Student: An isoleucine on a helix lies at the heart of this site on RsmD, a bacterial 16S rRNA methyltransferase.

The target is: MRVISGTLKGKRLESFSSPKIRPTSDRVKESLFNILGSALIEGAEVLDLFSGTGNLGIESLSRGAKLACFAENDRESLKTLRANLSSCGLTDKADIITLDVLKALQLLEKRGRSFDVIFLDPPYMKGLAGRTLEVLGESSIAGDALVVAEHAAKEEMQDCYGILNMMDRRPYGDTLISFYGRGK

The starting minibinder is: MEELKKRLKELADELAPYKALKKRNPELFEEGGNEEIYDRFEELEEQYLSVKFEIYHTEWKERRAQ

Modelled complex:
């Protein structure tokens, strides 16, 4: 996989095959960042939950995000994430939280953190996407962020999780990306 | 902000006939359908969502400034 656009355009990212990690295709990533646009990404504080190899957070940084916070606790994923951040020269713009996502969210809320964009890409079919959205929707972390949830098309997702309301969704084969934001 | 809302309406108006066609003839928007129709629809949807989310972001930035 590679960085699609921005200051690191064309940079190759390390990845590995794992049942626990599914890479977002370059096509899906390109479409997603066309939708997000420079208005949302430039200067943004980004949270990459279940970050894996850092694909989405690193793309955001390449496109001008101010900083990216990565939540990941898998040892192999963290090794690859750190290697990618280092090879891209992005270590000073990255915060890595080596906790499971739900505990990472507790820590971030305690620190008073909030974000402009939150990526959520958990392992499929384990209810983690919905559970994480429930926690986000009851937290101060989501604030007014746009939350981007990638999940299996078969996985049932609610229209509302606390303060978060589904704004739209897009299919990409067997995957859906659902967009959540704060209701008025 | 008014320019963004105007653009959103223009994109919604451009999308309306595609959405009506998709409801009547969903096969045109599937693999093996009409590539020109599919590609234009996808492009318009990406533009529409991009503007929609920019409005969302801008409105919340304005609320924080109050």
């Amino acid at each position: 996989m590679r960085v699609i656009s921005g200051t690191l355009k064309g940079k190759r990212l390390e990845s590995f095959s794992s049942p626990k990690i599914r890479p977002t295709s370059d096509r899906v990533k390109e479409s997603l960042f066309n939708i997000l646009g420079s208005a949302l990404i430039e200067g943004a504080e980004v949270l990459d939950l279940f970050s894996g190899t850092g694909n989405l957070g690193i793309e955001s940084l390449s496109r001008g995000a101010k900083l990216a916070c990565f939540a990941e606790n898998d040892r192999e994923s963290l090794k690859t994430l750190r290697a990618n951040l280092s090879s891209c020269g992005l270590t000073d713009k990255a915060d890595i939280i080596t906790l499971d996502v739900l505990k990472a969210l507790q820590l971030l809320e305690k620190r008073g953190r909030s974000f402009d964009v939150i990526f959520l890409d958990p392992p499929y079919m384990k209810g983690l996407a919905g559970r994480t959205l429930e926690v986000l929707g009851e937290s101060s972390i989501a604030g007014d962020a746009l939350v981007v949830a990638e999940h299996a098309a078969k996985e049932e997702m609610q229209d509302c999780y606390g303060i978060l309301n589904m704004m739209d969704r897009r299919p990409y084969g067997d995957t859906l990306i659902s967009f959540y934001g704060r209701g008025k | 902000m008014e320019e963004l809302k105007k653009r959103l309406k223009e994109l919604a108006d451009e999308l309306a006939p595609y959405k009506a066609l998709k409801k009547r003839n969903p096969e045109l928007f599937e693999e093996g359908g009409n590539e020109e129709i599919y590609d234009r629809f996808e492009e318009l949807e990406e533009q529409y969502l991009s503007v929609k989310f920019e409005i969302y972001h801008t409105e919340w930035k304005e609320r924080r400034a109050q």

How are substitutions judged?

Tutor: Every structure and effect here comes from computational prediction, with nothing measured. Each trial is compared with the parent sequence, the best design so far. Substituted residues all sit on the binder's second helix, and the partners they touch belong to the target.

Student: The binder's Glu45 forms a salt bridge with Arg170, and its Leu49 rests against Ile35, Asp168 and Arg170. True or false: Glu45Trp/Leu49Arg binds less well than the parent sequence.

Tutor: True, far less well in the prediction, with no reliable placement on the target. Losing the salt bridge and bringing positive charge near Arg170 may both contribute.

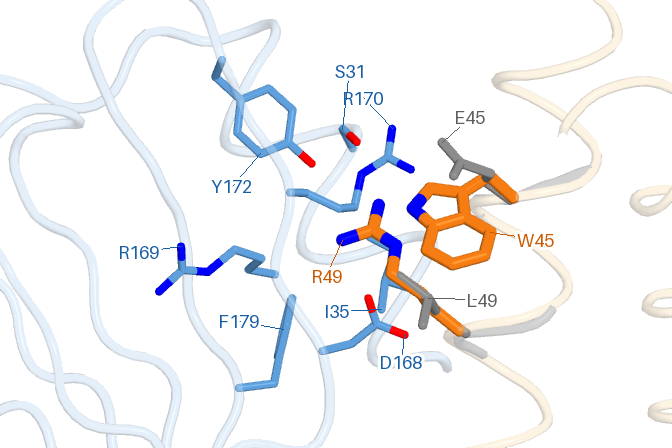
Glu45Trp/Leu49Arg is overlaid on the parent's pose near Ile35 and Arg170, with old side chains gray, new ones orange and target residues blue. Here and below, any dashes link polar atoms that lie close in one sampled model; the text goes by what most predictions agree on, which may be fewer bonds.

Student: Ser50 hydrogen-bonds to the Ile35 backbone, and Trp60 lies against Asp144 and Arg182. Does Glu45Ser/Leu49Lys/Ser50Asn/Trp60Arg bind more tightly?

Tutor: No, predicted binding is much weaker, and the pose is again uncertain. A charge beside the target's nonpolar Ile35 is one suspect among several.

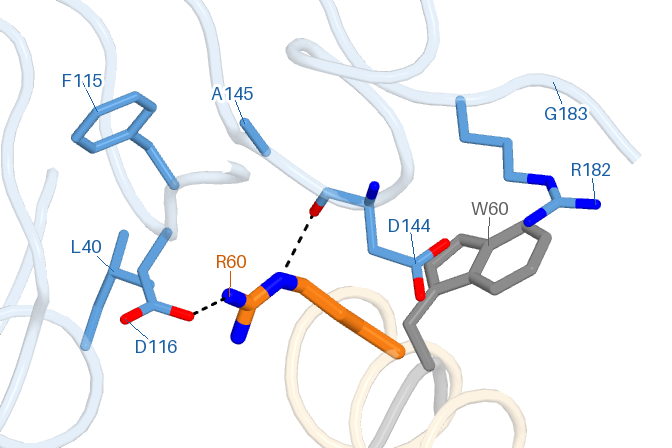
Trp60Arg is shown near the target's Asp144 and Arg182.

Student: Lys52 pairs with Asp168 and hydrogen-bonds to the Met167 backbone. What would you anticipate from Leu49Met/Lys52Asn?

Tutor: A large predicted decline. Met49 still fits against Ile35 and reaches Phe179, but Asn52 only grazes Met167, so the lysine's lost bonds are a plausible cause.

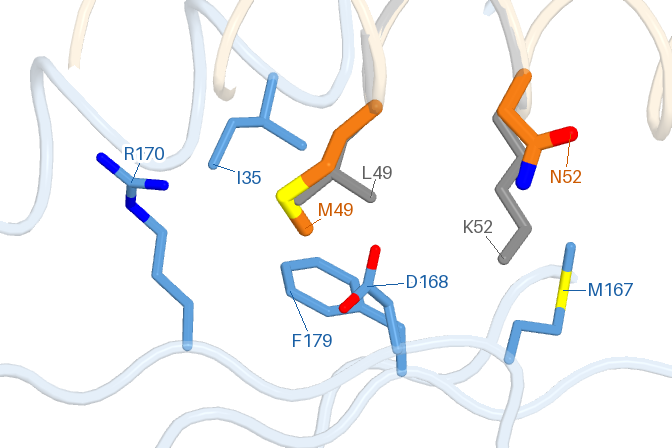
Leu49Met/Lys52Asn is shown with the target's Ile35, Met167 and Asp168.

Student: Tyr38 brushes Arg27, Glu54 touches Ala39, and Arg63 sits near the like-charged Lys184. Would Tyr38Ala/Ser50His/Glu54Leu/Arg63Glu hurt how the binder sticks?

Tutor: No, it is predicted to help, and this becomes the parent sequence. His50 hydrogen-bonds to the backbones of Ile35 and Leu36 and meets Gly37. Leu54 lightly touches Ala39 and Leu40, while Ala38 and Glu63 have no lasting partner. Better backbone bonding and relief of charge repulsion could each matter.

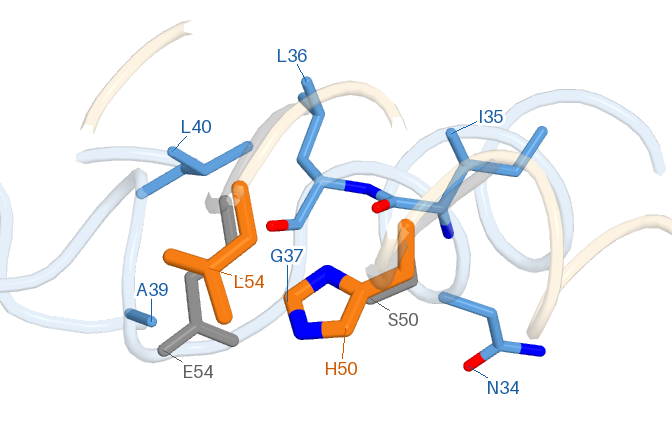
Ser50His/Glu54Leu is shown beside the target's Ile35, Leu36, Gly37 and Ala39.

Student: Phe53 nestles among Ile35, Leu146, Met167 and Phe179, and Arg64 pairs with Asp144. Would Glu45Gln/Lys52Ser/Phe53Leu/Arg64Gln hurt the binder's grip?

Tutor: Yes, the modelled grip weakens greatly, leaving no dependable pose. Removing salt bridges while shrinking the central hydrophobic side chain probably takes away too much.

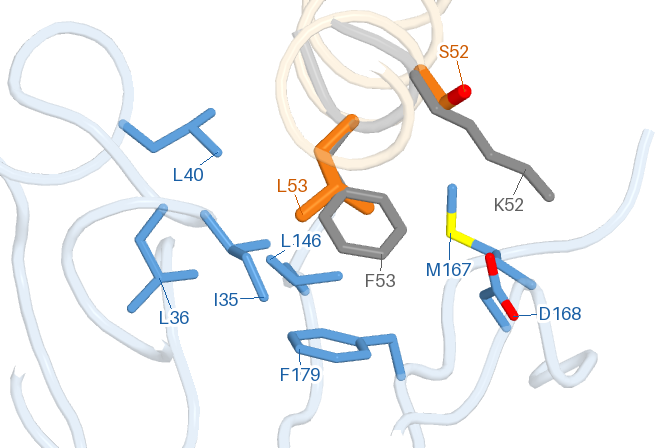
Lys52Ser/Phe53Leu is shown near the target's Leu146, Met167 and Asp168.

Student: His57 leans on Leu40, and Trp60 on Asp144 and Arg182. True or false: His57Lys/Trp60Met binds less well.

Tutor: False; it is predicted to bind better, and both substitutions carry forward. Lys57 keeps Leu40 and adds hydrogen bonds to the backbones of Asp116 and Asp144. Met60 retains the tryptophan's partners, and the binder's Glu63 gains a salt bridge with Arg182. Lysine may suit this spot because its hydrocarbon stem covers leucine while its amine reaches carbonyls, though neither substitution is tested alone.

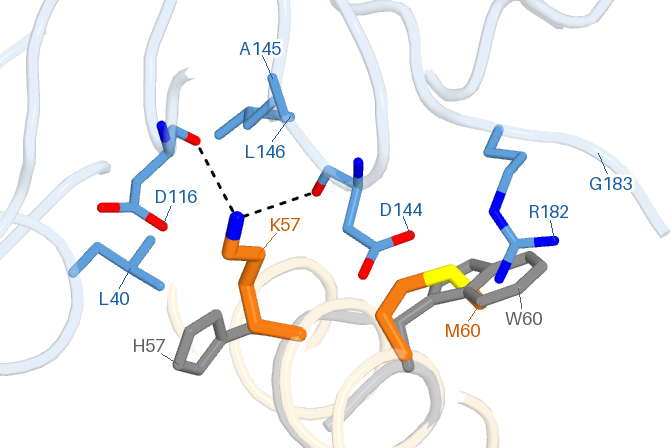
His57Lys/Trp60Met is shown with the target's Leu40, Asp116, Asp144 and Arg182.

Student: Leu54 now rests on Ala39, and Arg64 still pairs with Asp144. Does Leu54Gly/Arg64Ser bind more tightly?

Tutor: No, computed binding is weaker. Gly54 loses contact and Ser64 hardly reaches Asp144. Besides those losses, glycine may make the helix less stable.

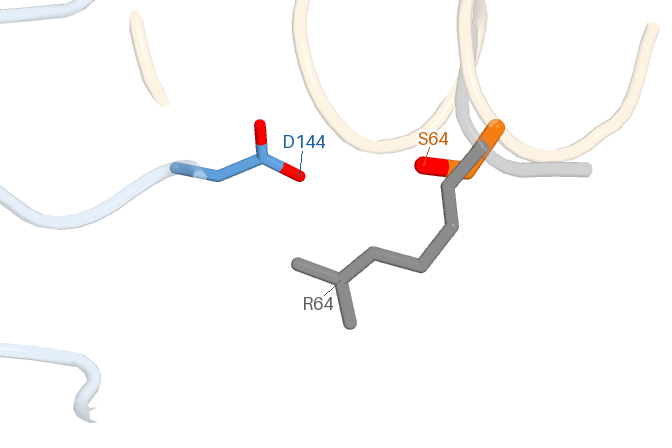
Arg64Ser is shown beside the target's Asp144.

Student: Glu45, Lys52, Leu54 and Lys57 engage Arg170, Asp168, Ala39 and Leu40, respectively. What would you anticipate from Glu45Asn/Lys52Glu/Leu54Glu/Lys57Ile?

Tutor: A steep predicted decline. Of the new residues only Ile57 keeps a partner, Leu40, and its side chain cannot hydrogen-bond. Glu52 may also be repelled by Asp168.

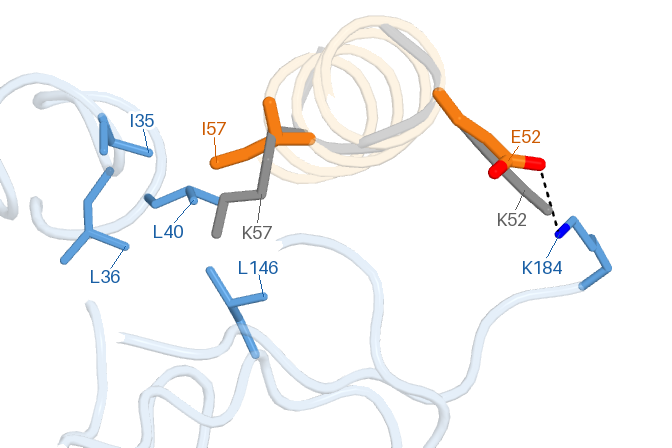
Lys52Glu/Lys57Ile is shown near the target's Leu40 and Leu146, with the parent overlaid on the new pose.

Student: Glu42 forms a salt bridge with Arg27, and Phe53 occupies its hydrophobic patch. Would Glu42Gln/Phe53Glu hurt?

Tutor: Yes, it is predicted to hurt badly, and no trustworthy pose emerges. Burying a carboxylate among nonpolar side chains is probably costly, and the lost Arg27 pairing may add to that.

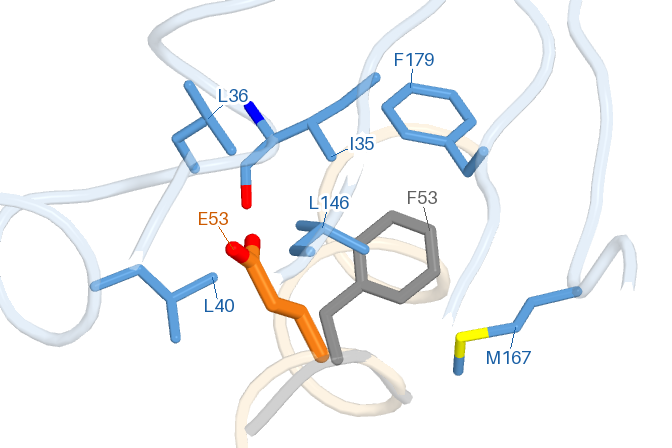
Phe53Glu is overlaid on the parent's pose among the target's Ile35, Leu146, Met167 and Phe179.

Student: His50 and Lys57 bond to the target backbone, while Met60 and Glu63 meet Arg182. Would His50Val/Lys57His/Met60Trp/Glu63Trp loosen the grip?

Tutor: Yes, greatly, according to the prediction. Val50, His57 and Trp60 still touch the target, but the backbone bonds from 50 and 57 disappear, and Trp63 has no partner. Packing alone apparently cannot replace those polar contacts.

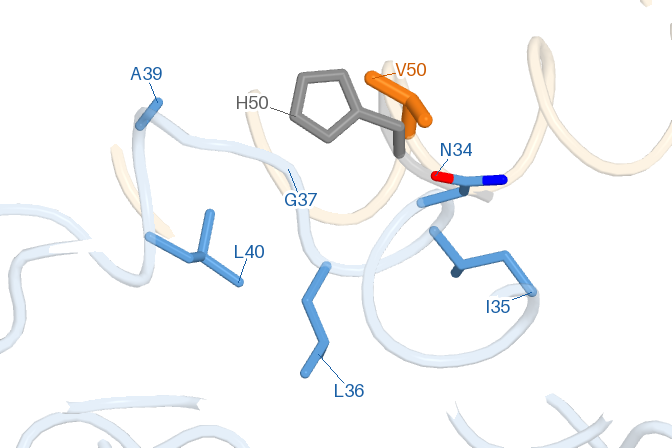
His50Val is shown beside the target's Ile35, Leu36 and Gly37.

Student: Glu46 hydrogen-bonds to Ser31 and Asn34, and Phe53 spans the patch between Ile35 and Met167. True or false: Glu46Gln/Phe53Ile binds less well.

Tutor: True, predicted binding falls. Gln46 keeps the Ser31 bond but loses Asn34, and Ile53 touches only Leu146. The binder's Leu49 picks up Phe179, yet isoleucine seems too small to cover what the ring covers.

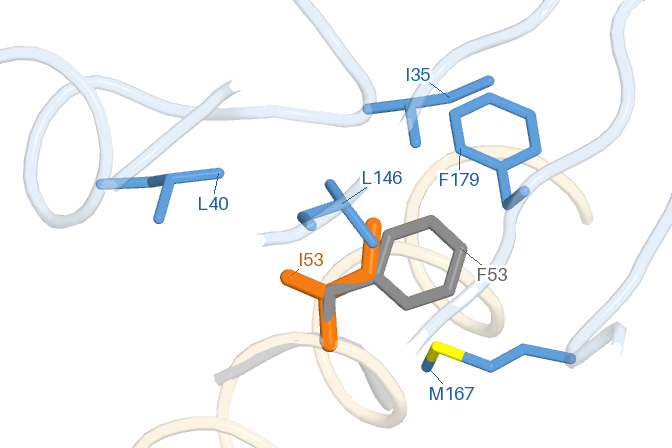
Phe53Ile is shown among the target's Ile35, Leu146, Met167 and Phe179.

Student: His50 bonds to Ile35 and Leu36, and Lys57 to Asp116 and Asp144. Does His50Asp/Lys57Arg bind more tightly?

Tutor: No, modelled binding is far weaker, with no convincing placement. Aspartate cannot donate hydrogen bonds to backbone carbonyls, and arginine may fit poorly despite keeping the charge. Either could be responsible.

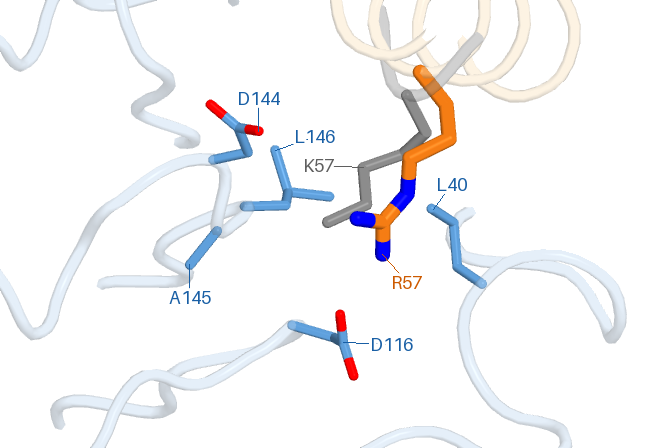
Lys57Arg is shown near the target's Leu40, Asp116 and Asp144.

Student: His50, Lys52 and Lys57 all reach the target backbone, and Glu63 pairs with Arg182. What would you anticipate from His50Ala/Lys52Tyr/Lys57Phe/Glu63Arg?

Tutor: A large computed decline. Phe57 finds Asp144, Ala145, Leu146 and Met167, while Ala50 keeps Ile35, Tyr52 keeps Met167, and Arg63 skims Lys184. The hydrogen bonds and salt bridges at these positions vanish, which likely outweighs the added aromatic contact.

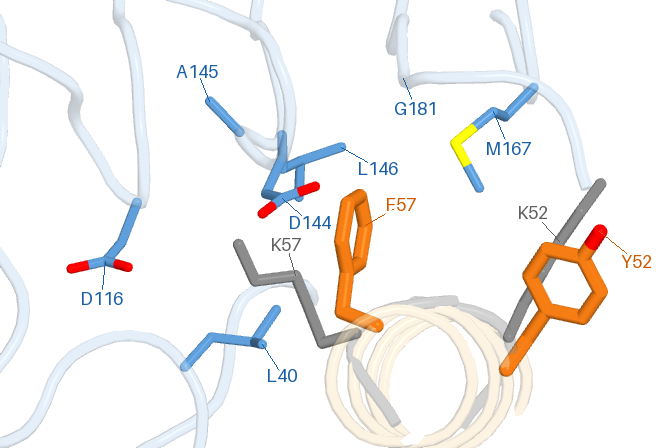
Lys52Tyr/Lys57Phe is shown with the target's Asp144, Leu146 and Met167.

Student: Glu46, His50 and Leu54 line the target from Ser31 to Ala39. Would Glu46Gln/His50Ser/Leu54Tyr/Glu63Ala hurt how the binder sticks?

Tutor: Yes, it is expected to hurt. Gln46 holds its hydrogen bonds and Tyr54 adds Leu40, but Ser50 misses Leu36 and Gly37, and Ala63 gives up Arg182. Those losses may explain the decline.

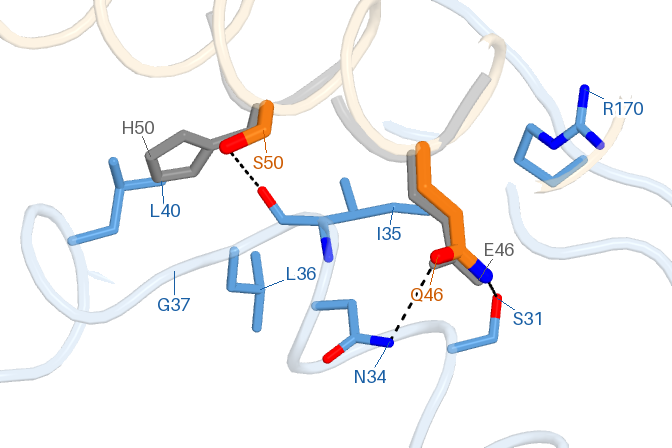
Glu46Gln/His50Ser is shown beside the target's Ser31, Asn34 and Ile35.

Student: Glu45 holds Arg170, Glu46 holds Ser31 and Asn34, and Met60 and Glu63 share Arg182. Would Glu45Ala/Glu46Pro/Met60Asn/Glu63Asp hurt the grip?

Tutor: Yes, the predicted grip is far weaker. Asn60 hydrogen-bonds to Arg182, but Ala45 and Asp63 make no salt bridges, and Pro46 touches Arg170 instead of its former partners. Proline may also distort the helix.

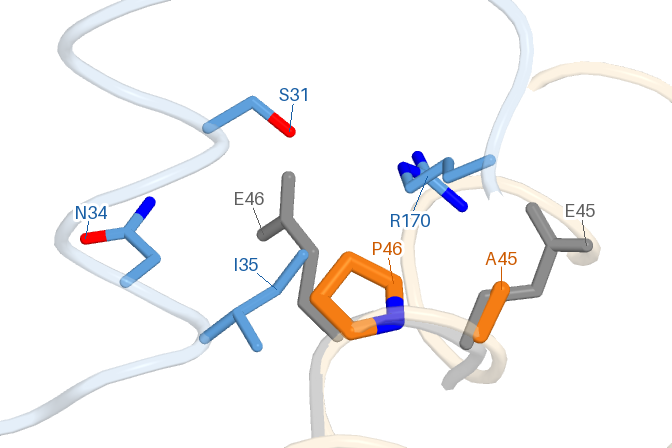
Glu45Ala/Glu46Pro is shown near the target's Ser31, Asn34 and Arg170.

Student: Glu46 and Lys57 hydrogen-bond to different parts of the site. True or false: Glu46Ser/Lys57His binds less well.

Tutor: True, in the prediction. Ser46 makes only glancing contacts, and His57 keeps Leu40 without the backbone bonds. Both side chains are probably too short to reach the old partners.

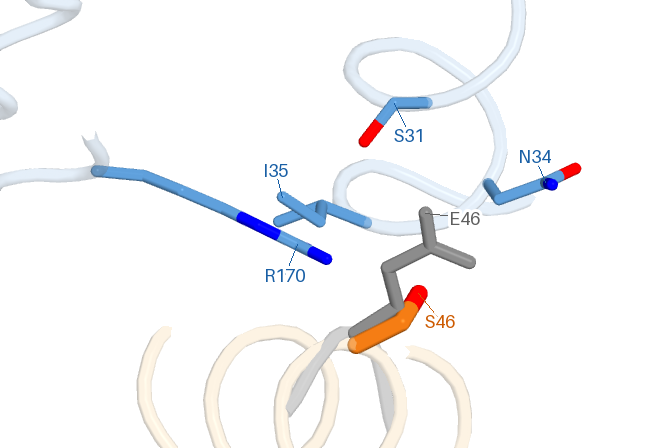
Glu46Ser is shown with the target's Ser31, Asn34 and Ile35.

Student: Glu45 pairs with Arg170, and His50 bonds to Ile35 and Leu36. Does Glu45Trp/His50Tyr bind more tightly?

Tutor: No, predicted binding is weaker. Trp45 lies against Arg170 and Pro171, and Tyr50 against Ile35 and Gly37, but the lost salt bridge and hydrogen bonds seem to matter more. Since Trp45 permits a pose here, Leu49Arg looks the likelier culprit in the first trial, although the parent sequences differ.

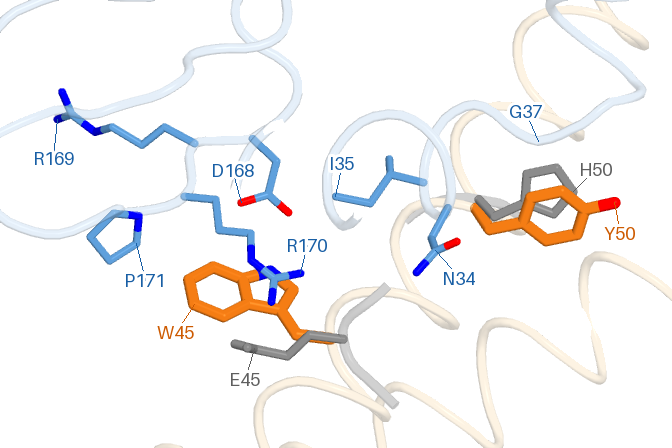
Glu45Trp/His50Tyr is shown near the target's Ile35, Gly37, Arg170 and Pro171.

Student: Tyr56 hydrogen-bonds to the backbones of Asp144, Ala145 and Arg182, and Met60 and Arg64 also touch Asp144. What would you anticipate from Glu45Met/Tyr56Ile/Met60Ile/Arg64Ala?

Tutor: A sharp predicted decline. Met45 and Ile60 stay in contact, but Ile56 keeps only Met167, Ala64 has no partner, and the binder's Lys57 loses its backbone bonds. Tyrosine may help seat this end of the helix, though salt bridges disappear too.

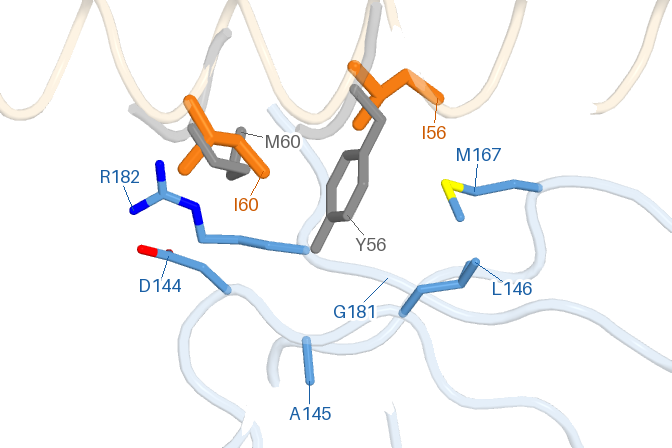
Tyr56Ile/Met60Ile is shown with the target's Asp144, Ala145, Met167 and Arg182.

Student: Which design comes out best overall?

Tutor: The one carrying Tyr38Ala/Ser50His/Glu54Leu/His57Lys/Trp60Met/Arg63Glu, which is predicted to bind better than the start and has a confidently modelled interface.

Its sequence is: MEELKKRLKELADELAPYKALKKRNPELFEEGGNEEIADRFEELEEQYLHVKFLIYKTEMKEERAQ

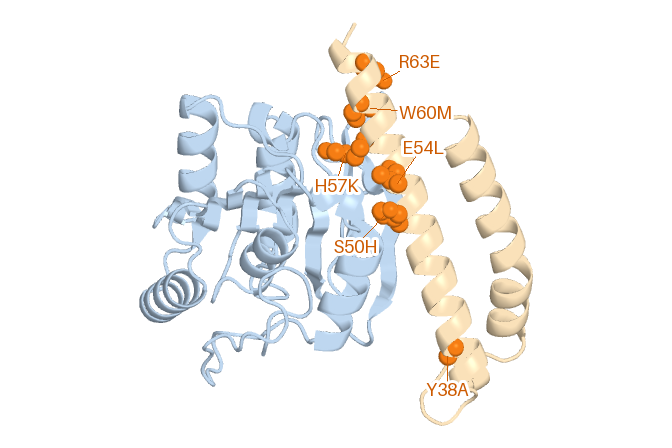
The final complex shows the target in pale blue and the binder in pale orange, with side chains that differ from the start as orange spheres.

Student: So what does this target want from a binder?

Tutor: The predictions favor a helix with a nonpolar center: Leu49 against Ile35, and the Phe53 ring among Ile35, Leu146, Met167 and Phe179. Around it they favor side chains that hydrogen-bond to the target backbone, namely the binder's His50, Lys52, Tyr56 and Lys57, with Glu46 reaching Ser31 and Asn34. The binder's Leu54 and Met60 add packing at the edges.

Charges should be complementary, with glutamates at binder positions 42, 45 and 63 facing Arg27, Arg170 and Arg182, and Lys52 and Arg64 facing Asp168 and Asp144. Because the substitutions come in groups, each residue's role is an inference. Still, the predictions argue against charge at 49 or 53, smaller side chains at 53 or 56, proline or glycine within the helix, and trading well-placed hydrogen bonds for bulk.